A phenylalanine sits on a strand of the target, a MoaD/ThiS family protein from Planctomycetota, in a site that also includes loops and a cluster of arginines. The design facing it is a helical minibinder of 77 residues. All structures and binding outcomes here are computed, and none has been tested at the bench.

Target sequence: MLRGKDRADEIEHRRLTTSTTITIHVPRELRVECNGARELSLSASSVRAALDELKRQLPTLYRNICDETGAVRRHLNLFVNSAHVRERQGLETVLVPGDTLFILPAVSGG

Starting binder: ELEEELEIDELLEEILEAYRNGDEKAFYAAVEKAAAKRSKKAKMLGMFAKYLYETYGGNSEKFYEEFEELVEFYIRR

Predicted complex (target, then binder):
Amino acid sequence: MLRGKDRADEIEHRRLTTSTTITIHVPRELRVECNGARELSLSASSVRAALDELKRQLPTLYRNICDETGAVRRHLNLFVNSAHVRERQGLETVLVPGDTLFILPAVSGG
Amino acid sequence: ELEEELEIDELLEEILEAYRNGDEKAFYAAVEKAAAKRSKKAKMLGMFAKYLYETYGGNSEKFYEEFEELVEFYIRR
Repeated sequence: MLRGKDRADEIEHRRLTTSTTITIHVPRELRVECNGARELSLSASSVRAALDELKRQLPTLYRNICDETGAVRRHLNLFVNSAHVRERQGLETVLVPGDTLFILPAVSGG
Repeated sequence: ELEEELEIDELLEEILEAYRNGDEKAFYAAVEKAAAKRSKKAKMLGMFAKYLYETYGGNSEKFYEEFEELVEFYIRR
């Protein structure tokens, strides 16, 4: 015999508690914009969603990472774990719980 | 777990030895070796080394500083 009440509670619980908590590694040069924090924890299911959450929570840090069009600045690389996002789905790259989004300096001519 | 830790230590030493010696060919060989491992940590180690080398070049105190921080907090953590 199925328990209808348990099924309803299970579905509601999953929707309310489903979250993709990820870590963002902040490069040393940008830590002043987040009170010296080396990393940030936030909930996001894609790289774009993570950047949008940064825009909401830490707009000054966000402006150092993205320009006014929402594009990542050319002097920064974004990695999900060990893969550059351009090797995946770019800013639409899916994030799963426990992923780390590394924001690291890019090769520059100076 | 112990086998992964030894594997990581060997890769780390290989990368750092090549960097200290200014041996770019050996450096990239070690990076590729790390990237080819099944270990998530070994792959990250290779990624850290590669992109920091391309950012700071050889013979750089900034390479050591940034590389060691990333290793401490994401590899040995």

Each trial makes substitutions in the parent sequence, meaning the best binder so far.

## Trial 1: Met44Ile

Met44, on the binder's third helix, rests against the target's Phe102. What does Met44Ile do?

Result: Predicted binding is improved, and Ile44 joins the parent sequence. It keeps the Phe102 contact and adds target Asn81 and Ser82, so the branched side chain probably fits this spot better, though contacts elsewhere shift too.

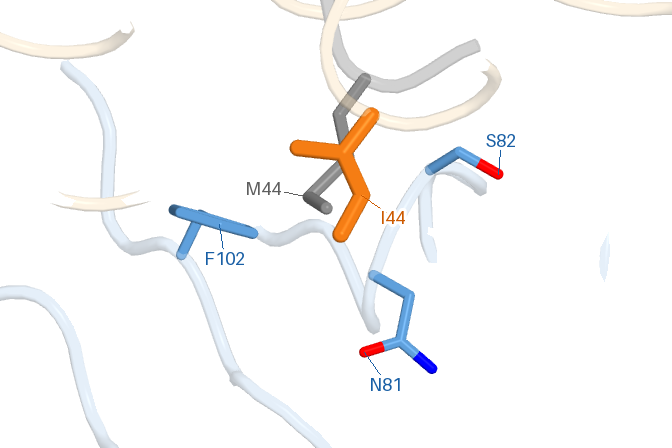
Met44Ile, with the old side chain gray, the new one orange, and target Asn81, Ser82 and Phe102 blue. Each close-up shows one of several predicted models, with close polar atoms joined by dashes; a bond that most other predictions lack is treated as absent in the text.

## Trial 2: Glu65Leu

Glu65, on the binder's fourth helix, has no stable target partner. Does Glu65Leu matter?

Result: The variant is a poorer predicted binder. Leu65 only grazes target Arg28, and removing negative charge near that arginine may be the cost.

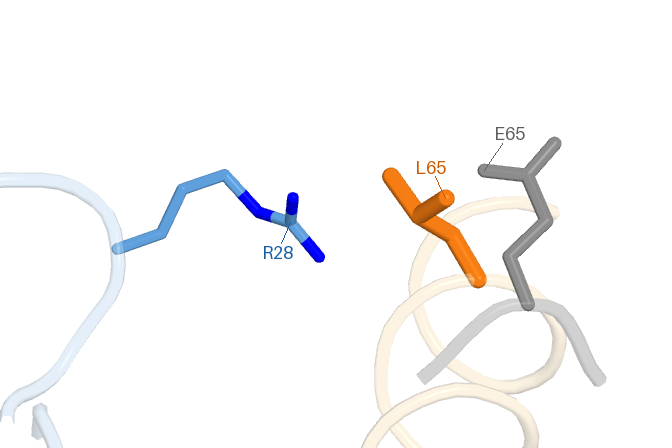
Glu65Leu beside target Arg28.

## Trial 3: Lys43Gln + Tyr74Glu

Binder Lys43 brushes target Ser82, while binder Tyr74 hydrogen-bonds to target His25 and lies against it and Phe102. How does Lys43Gln + Tyr74Glu fare?

Result: Predicted binding is reduced. Glu74 still touches His25 but loses Phe102 and sits near the target's like-charged Glu39. That is a plausible cause, although neither substitution is tested alone.

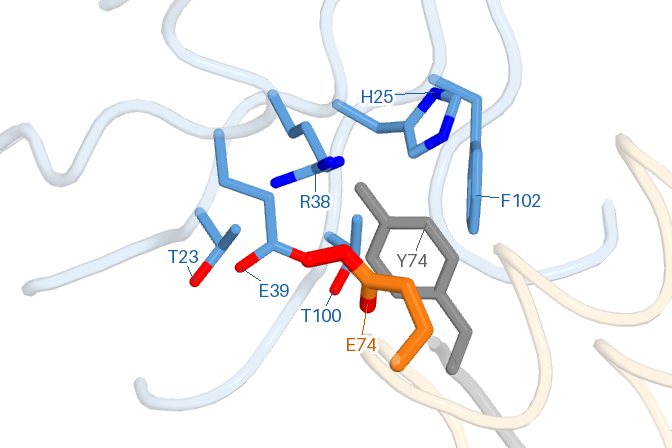
Tyr74Glu with target His25, Glu39 and Phe102.

## Trial 4: Glu66Arg

Binder Glu66 forms a salt bridge with target Arg28. What happens when Glu66Arg reverses the charge?

Result: Predicted binding is greatly reduced, and the binder has no reliable modelled position. Repulsion between arginines has probably replaced the attraction.

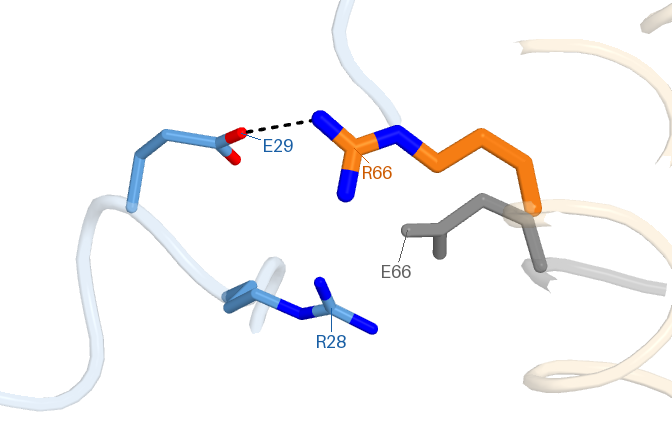
Glu66Arg with target Arg28 and Glu29.

## Trial 5: Phe48Gly + Glu66Lys + Phe73Leu

Binder Phe48, Glu66 and Phe73 meet target Phe102, Arg28 and Arg38, respectively. What comes of Phe48Gly + Glu66Lys + Phe73Leu?

Result: This is a far poorer predicted binder, with an uncertain placement. Another charge reversal and the loss of aromatic packing could both contribute.

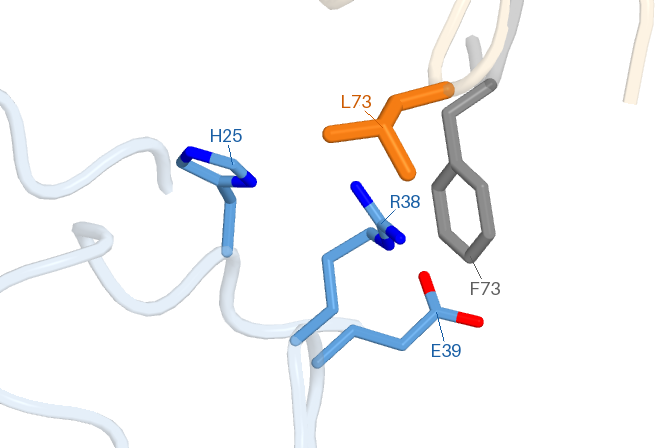
Phe73Leu overlaid on the parent's pose, with target His25, Arg38 and Glu39.

## Trial 6: Glu69Asp

Binder Glu69 makes salt bridges with target Arg28, Arg31 and Arg38. What does Glu69Asp, a shorter acid, change?

Result: Predicted binding is reduced. Asp69 pairs only with Arg38, suggesting that spanning this cluster takes reach as well as charge.

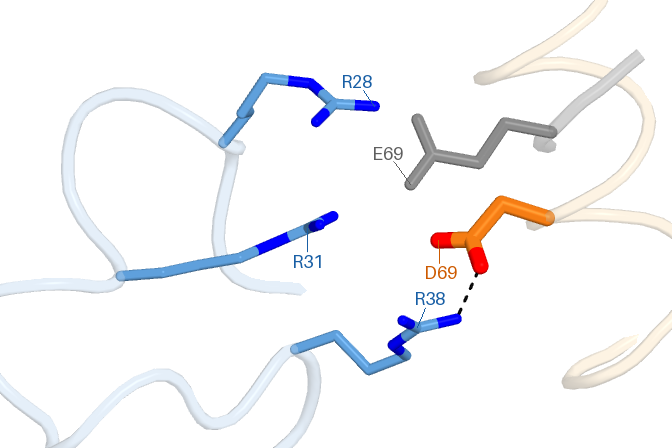
Glu69Asp among target Arg28, Arg31 and Arg38.

## Trial 7: Lys43Arg + Tyr51Phe + Tyr74Arg

Binder Tyr51 lies against target Leu104 and Pro105, hydrogen-bonding to the proline's backbone. Binder Lys43 skims target Ser82, and Tyr74 engages target His25 and Phe102. What does Lys43Arg + Tyr51Phe + Tyr74Arg do?

Result: Predicted binding is sharply reduced. Phe51 keeps its packing but lacks the hydroxyl for the hydrogen bond. Arg74 leaves His25 and Phe102 for target Thr23, Thr100 and a salt bridge with Glu39, which apparently cannot offset the combined losses.

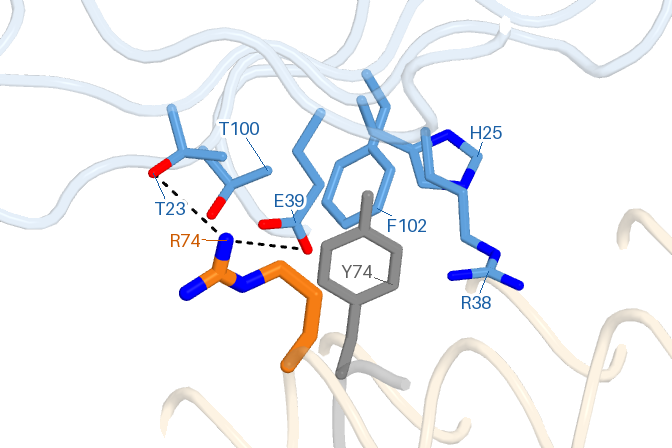
Tyr74Arg with target Thr23, His25, Glu39, Thr100 and Phe102.

## Trial 8: Glu66Met

How does Glu66Met fare, putting a neutral side chain in place of the acid paired with target Arg28?

Result: It makes a much poorer predicted binder. Met66 finds no lasting contact, which suggests that losing the salt bridge is costly even without added repulsion.

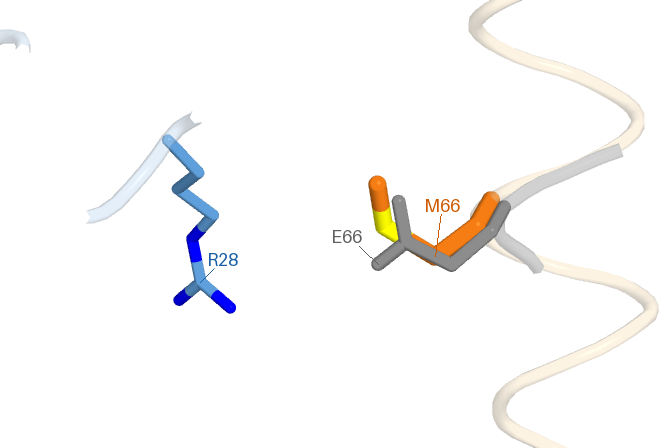
Glu66Met beside target Arg28.

## Trial 9: Lys43Arg + Tyr51Thr

With binder Lys43 grazing target Ser82 and Tyr51 against target Leu104 and Pro105, what follows from Lys43Arg + Tyr51Thr?

Result: Predicted binding is improved, and both substitutions are carried forward. Thr51 settles against target Phe79 and Leu104, binder Met47 also reaches Leu104, and binder Thr55 now hydrogen-bonds to the Pro105 backbone. The smaller residue may let the helix seat more snugly. Arg43 still only grazes Ser82, but its contribution is not isolated.

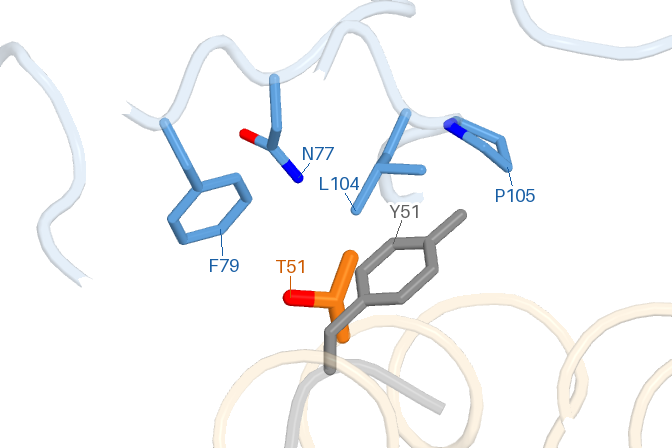
Tyr51Thr with target Asn77, Phe79, Leu104 and Pro105.

## Trial 10: Lys62Arg

Binder Lys62 makes no consistent target contact. Does Lys62Arg alter anything?

Result: Predicted binding is essentially unchanged, so the parent sequence keeps lysine. Arg62 has the same charge and merely brushes target Arg28.

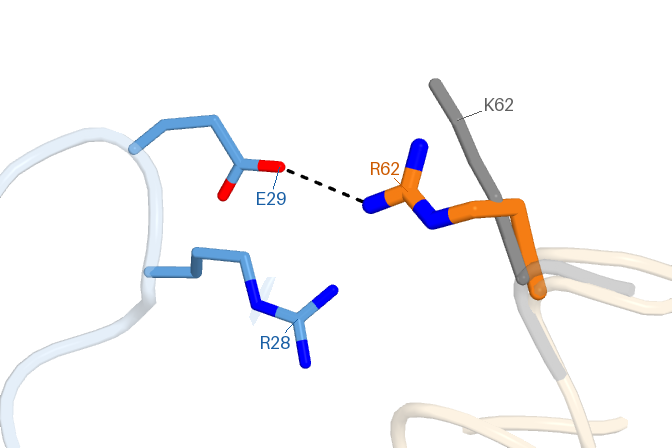
Lys62Arg near target Arg28 and Glu29.

## Trial 11: Met47Tyr

Binder Met47 nestles among target Phe79, Ser82, Phe102 and Leu104. How does this patch respond to Met47Tyr?

Result: The variant is a far poorer predicted binder and cannot be placed with confidence. A rigid, bulky ring probably fails to fit where methionine can bend.

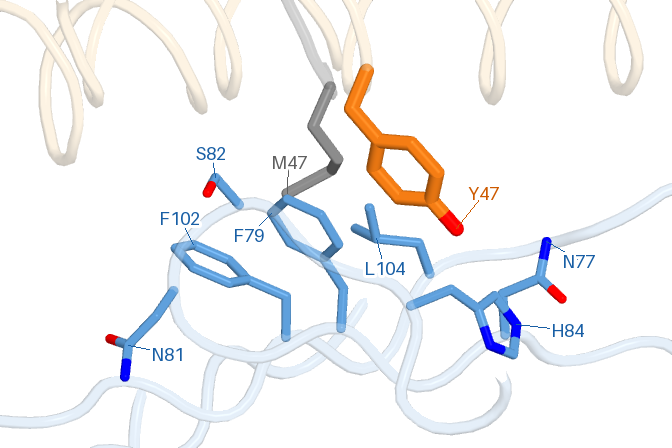
Met47Tyr with target Phe79, Ser82, Phe102 and Leu104.

## Trial 12: Lys40His + Thr51Met + Thr55Val

In the binder, Lys40 touches target Asn81, Thr51 meets target Phe79 and Leu104, and Thr55 hydrogen-bonds to target Pro105. What about Lys40His + Thr51Met + Thr55Val?

Result: Predicted binding is greatly reduced, with no dependable binding arrangement. Valine lacks threonine's hydroxyl and methionine may crowd the interface, but the effects cannot be separated.

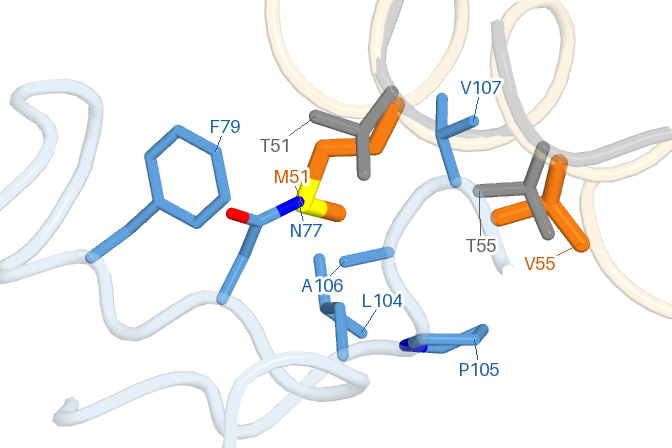
Thr51Met + Thr55Val overlaid on the parent's pose, with target Phe79, Leu104 and Pro105.

## Trial 13: Tyr74His

Binder Tyr74 now hydrogen-bonds to target His25 and Glu39 while resting against His25 and Phe102. What does Tyr74His do?

Result: A much poorer predicted binder emerges. His74 retains the His25 hydrogen bond and the Phe102 contact, but loses the Glu39 bond and the packing against His25. The smaller ring seems too short to do the whole job.

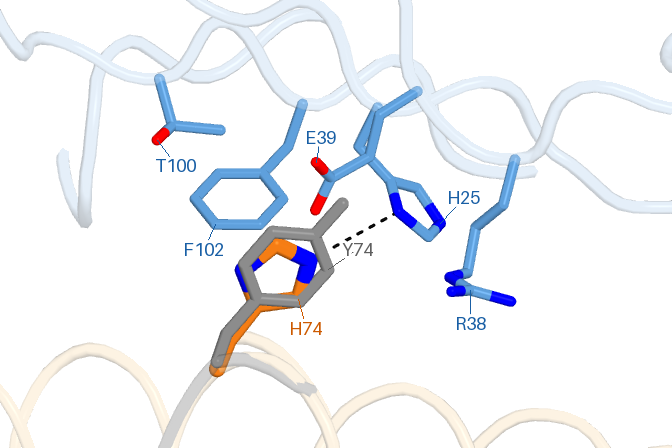
Tyr74His with target His25, Glu39 and Phe102.

## Trial 14: Tyr56Phe + Lys62Arg + Phe73Met

In the binder, Tyr56 skims target Pro105, Lys62 lacks a steady partner, and Phe73 leans on target Arg38. How does Tyr56Phe + Lys62Arg + Phe73Met fare?

Result: Predicted binding is improved, and all three enter the parent sequence. Phe56 sits against Pro105, Met73 adds target His25 to the Arg38 contact, and Arg62 forms a salt bridge with target Glu29, despite lying near Arg28. Lys62Arg alone made little difference, so the gain may come from the new packing or from the combination.

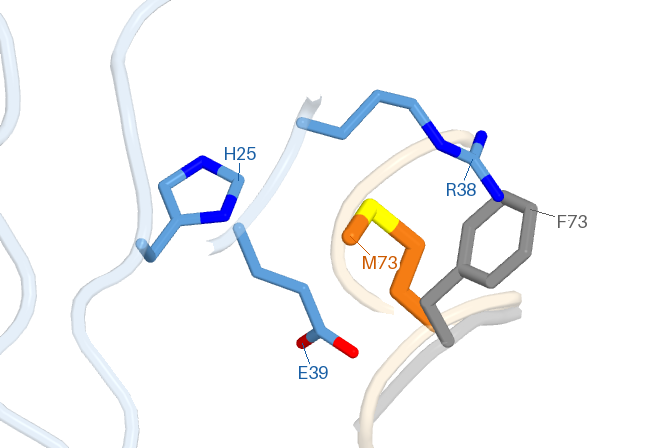
Phe73Met with target His25, Arg38 and Glu39.

## Trial 15: Phe48Val + Glu69Arg

Binder Phe48 contacts target Phe102, and binder Glu69 bridges the target's arginine cluster. What is the effect of Phe48Val + Glu69Arg?

Result: Predicted binding is severely reduced, leaving the complex without a trustworthy geometry. An arginine facing other arginines is likely repelled, and the smaller valine may add to the loss.

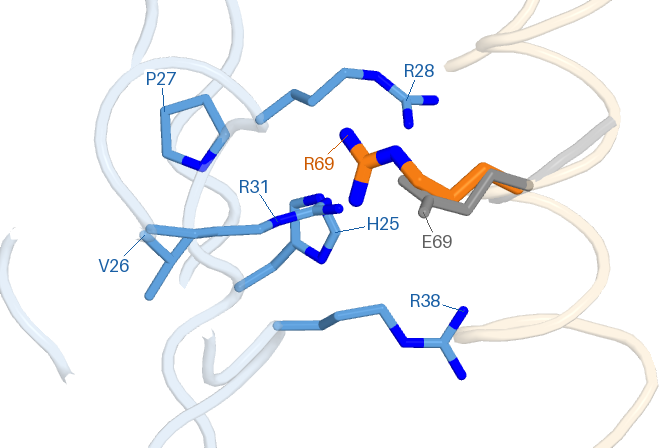
Glu69Arg overlaid on the parent's pose, with target Arg28, Arg31 and Arg38.

## Trial 16: Phe48Thr + Glu69Ser

What if Phe48Thr + Glu69Ser replaces those same partners of target Phe102 and the arginines with small polar residues?

Result: This is a poorer predicted binder. Thr48 has no stable contact, and Ser69 offers a hydrogen bond to target Arg38 in place of the salt bridges. The drop is milder than in the previous trial, perhaps because serine adds no repulsion.

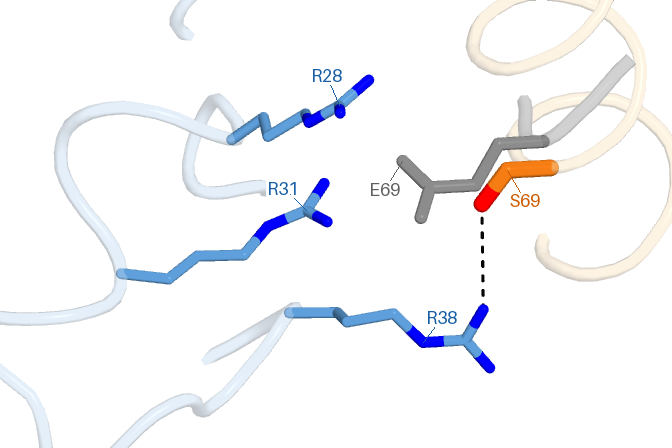
Glu69Ser with target Arg28, Arg31 and Arg38.

## What the target wants

The best design comes from trial 14 and is a far better predicted binder than the start. It carries Lys43Arg + Met44Ile + Tyr51Thr + Tyr56Phe + Lys62Arg + Phe73Met.

Final binder: ELEEELEIDELLEEILEAYRNGDEKAFYAAVEKAAAKRSKKARILGMFAKTLYETFGGNSERFYEEFEELVEMYIRR

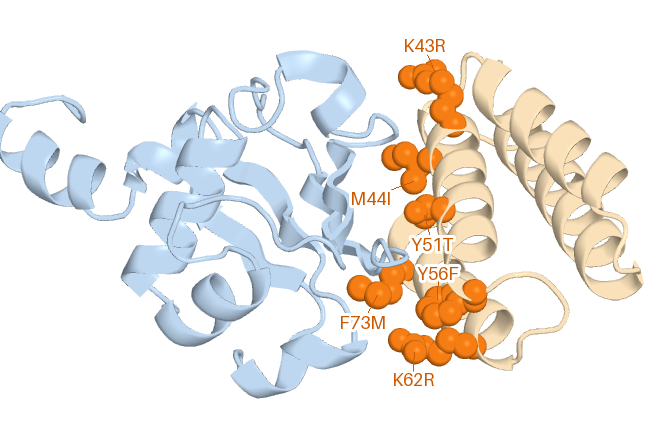
The final complex, with the target pale blue, the binder pale orange, and side chains that differ from the start as orange spheres.

On the binder's third helix, the predictions favor closely fitted hydrophobic side chains around target Phe79, Phe102 and Leu104: branched Ile44, flexible Met47 and probably aromatic Phe48, which is never changed alone. Small, hydroxyl-bearing Thr51 and Thr55 hydrogen-bond to target Asn77 and the Pro105 backbone in the final model, with binder Phe56 against that proline. Support for these last positions comes only from combined substitutions.

On the fourth helix, they favor glutamates at 66 and 69 facing the target's arginines, with Glu65 kept nearby. They also favor Tyr74, whose ring and hydroxyl together engage target His25, Glu39 and Phe102. The changes to avoid are neutralizing or reversing those acids, shortening Glu69, putting tyrosine at 47, and trading Tyr74 for a smaller or charged residue.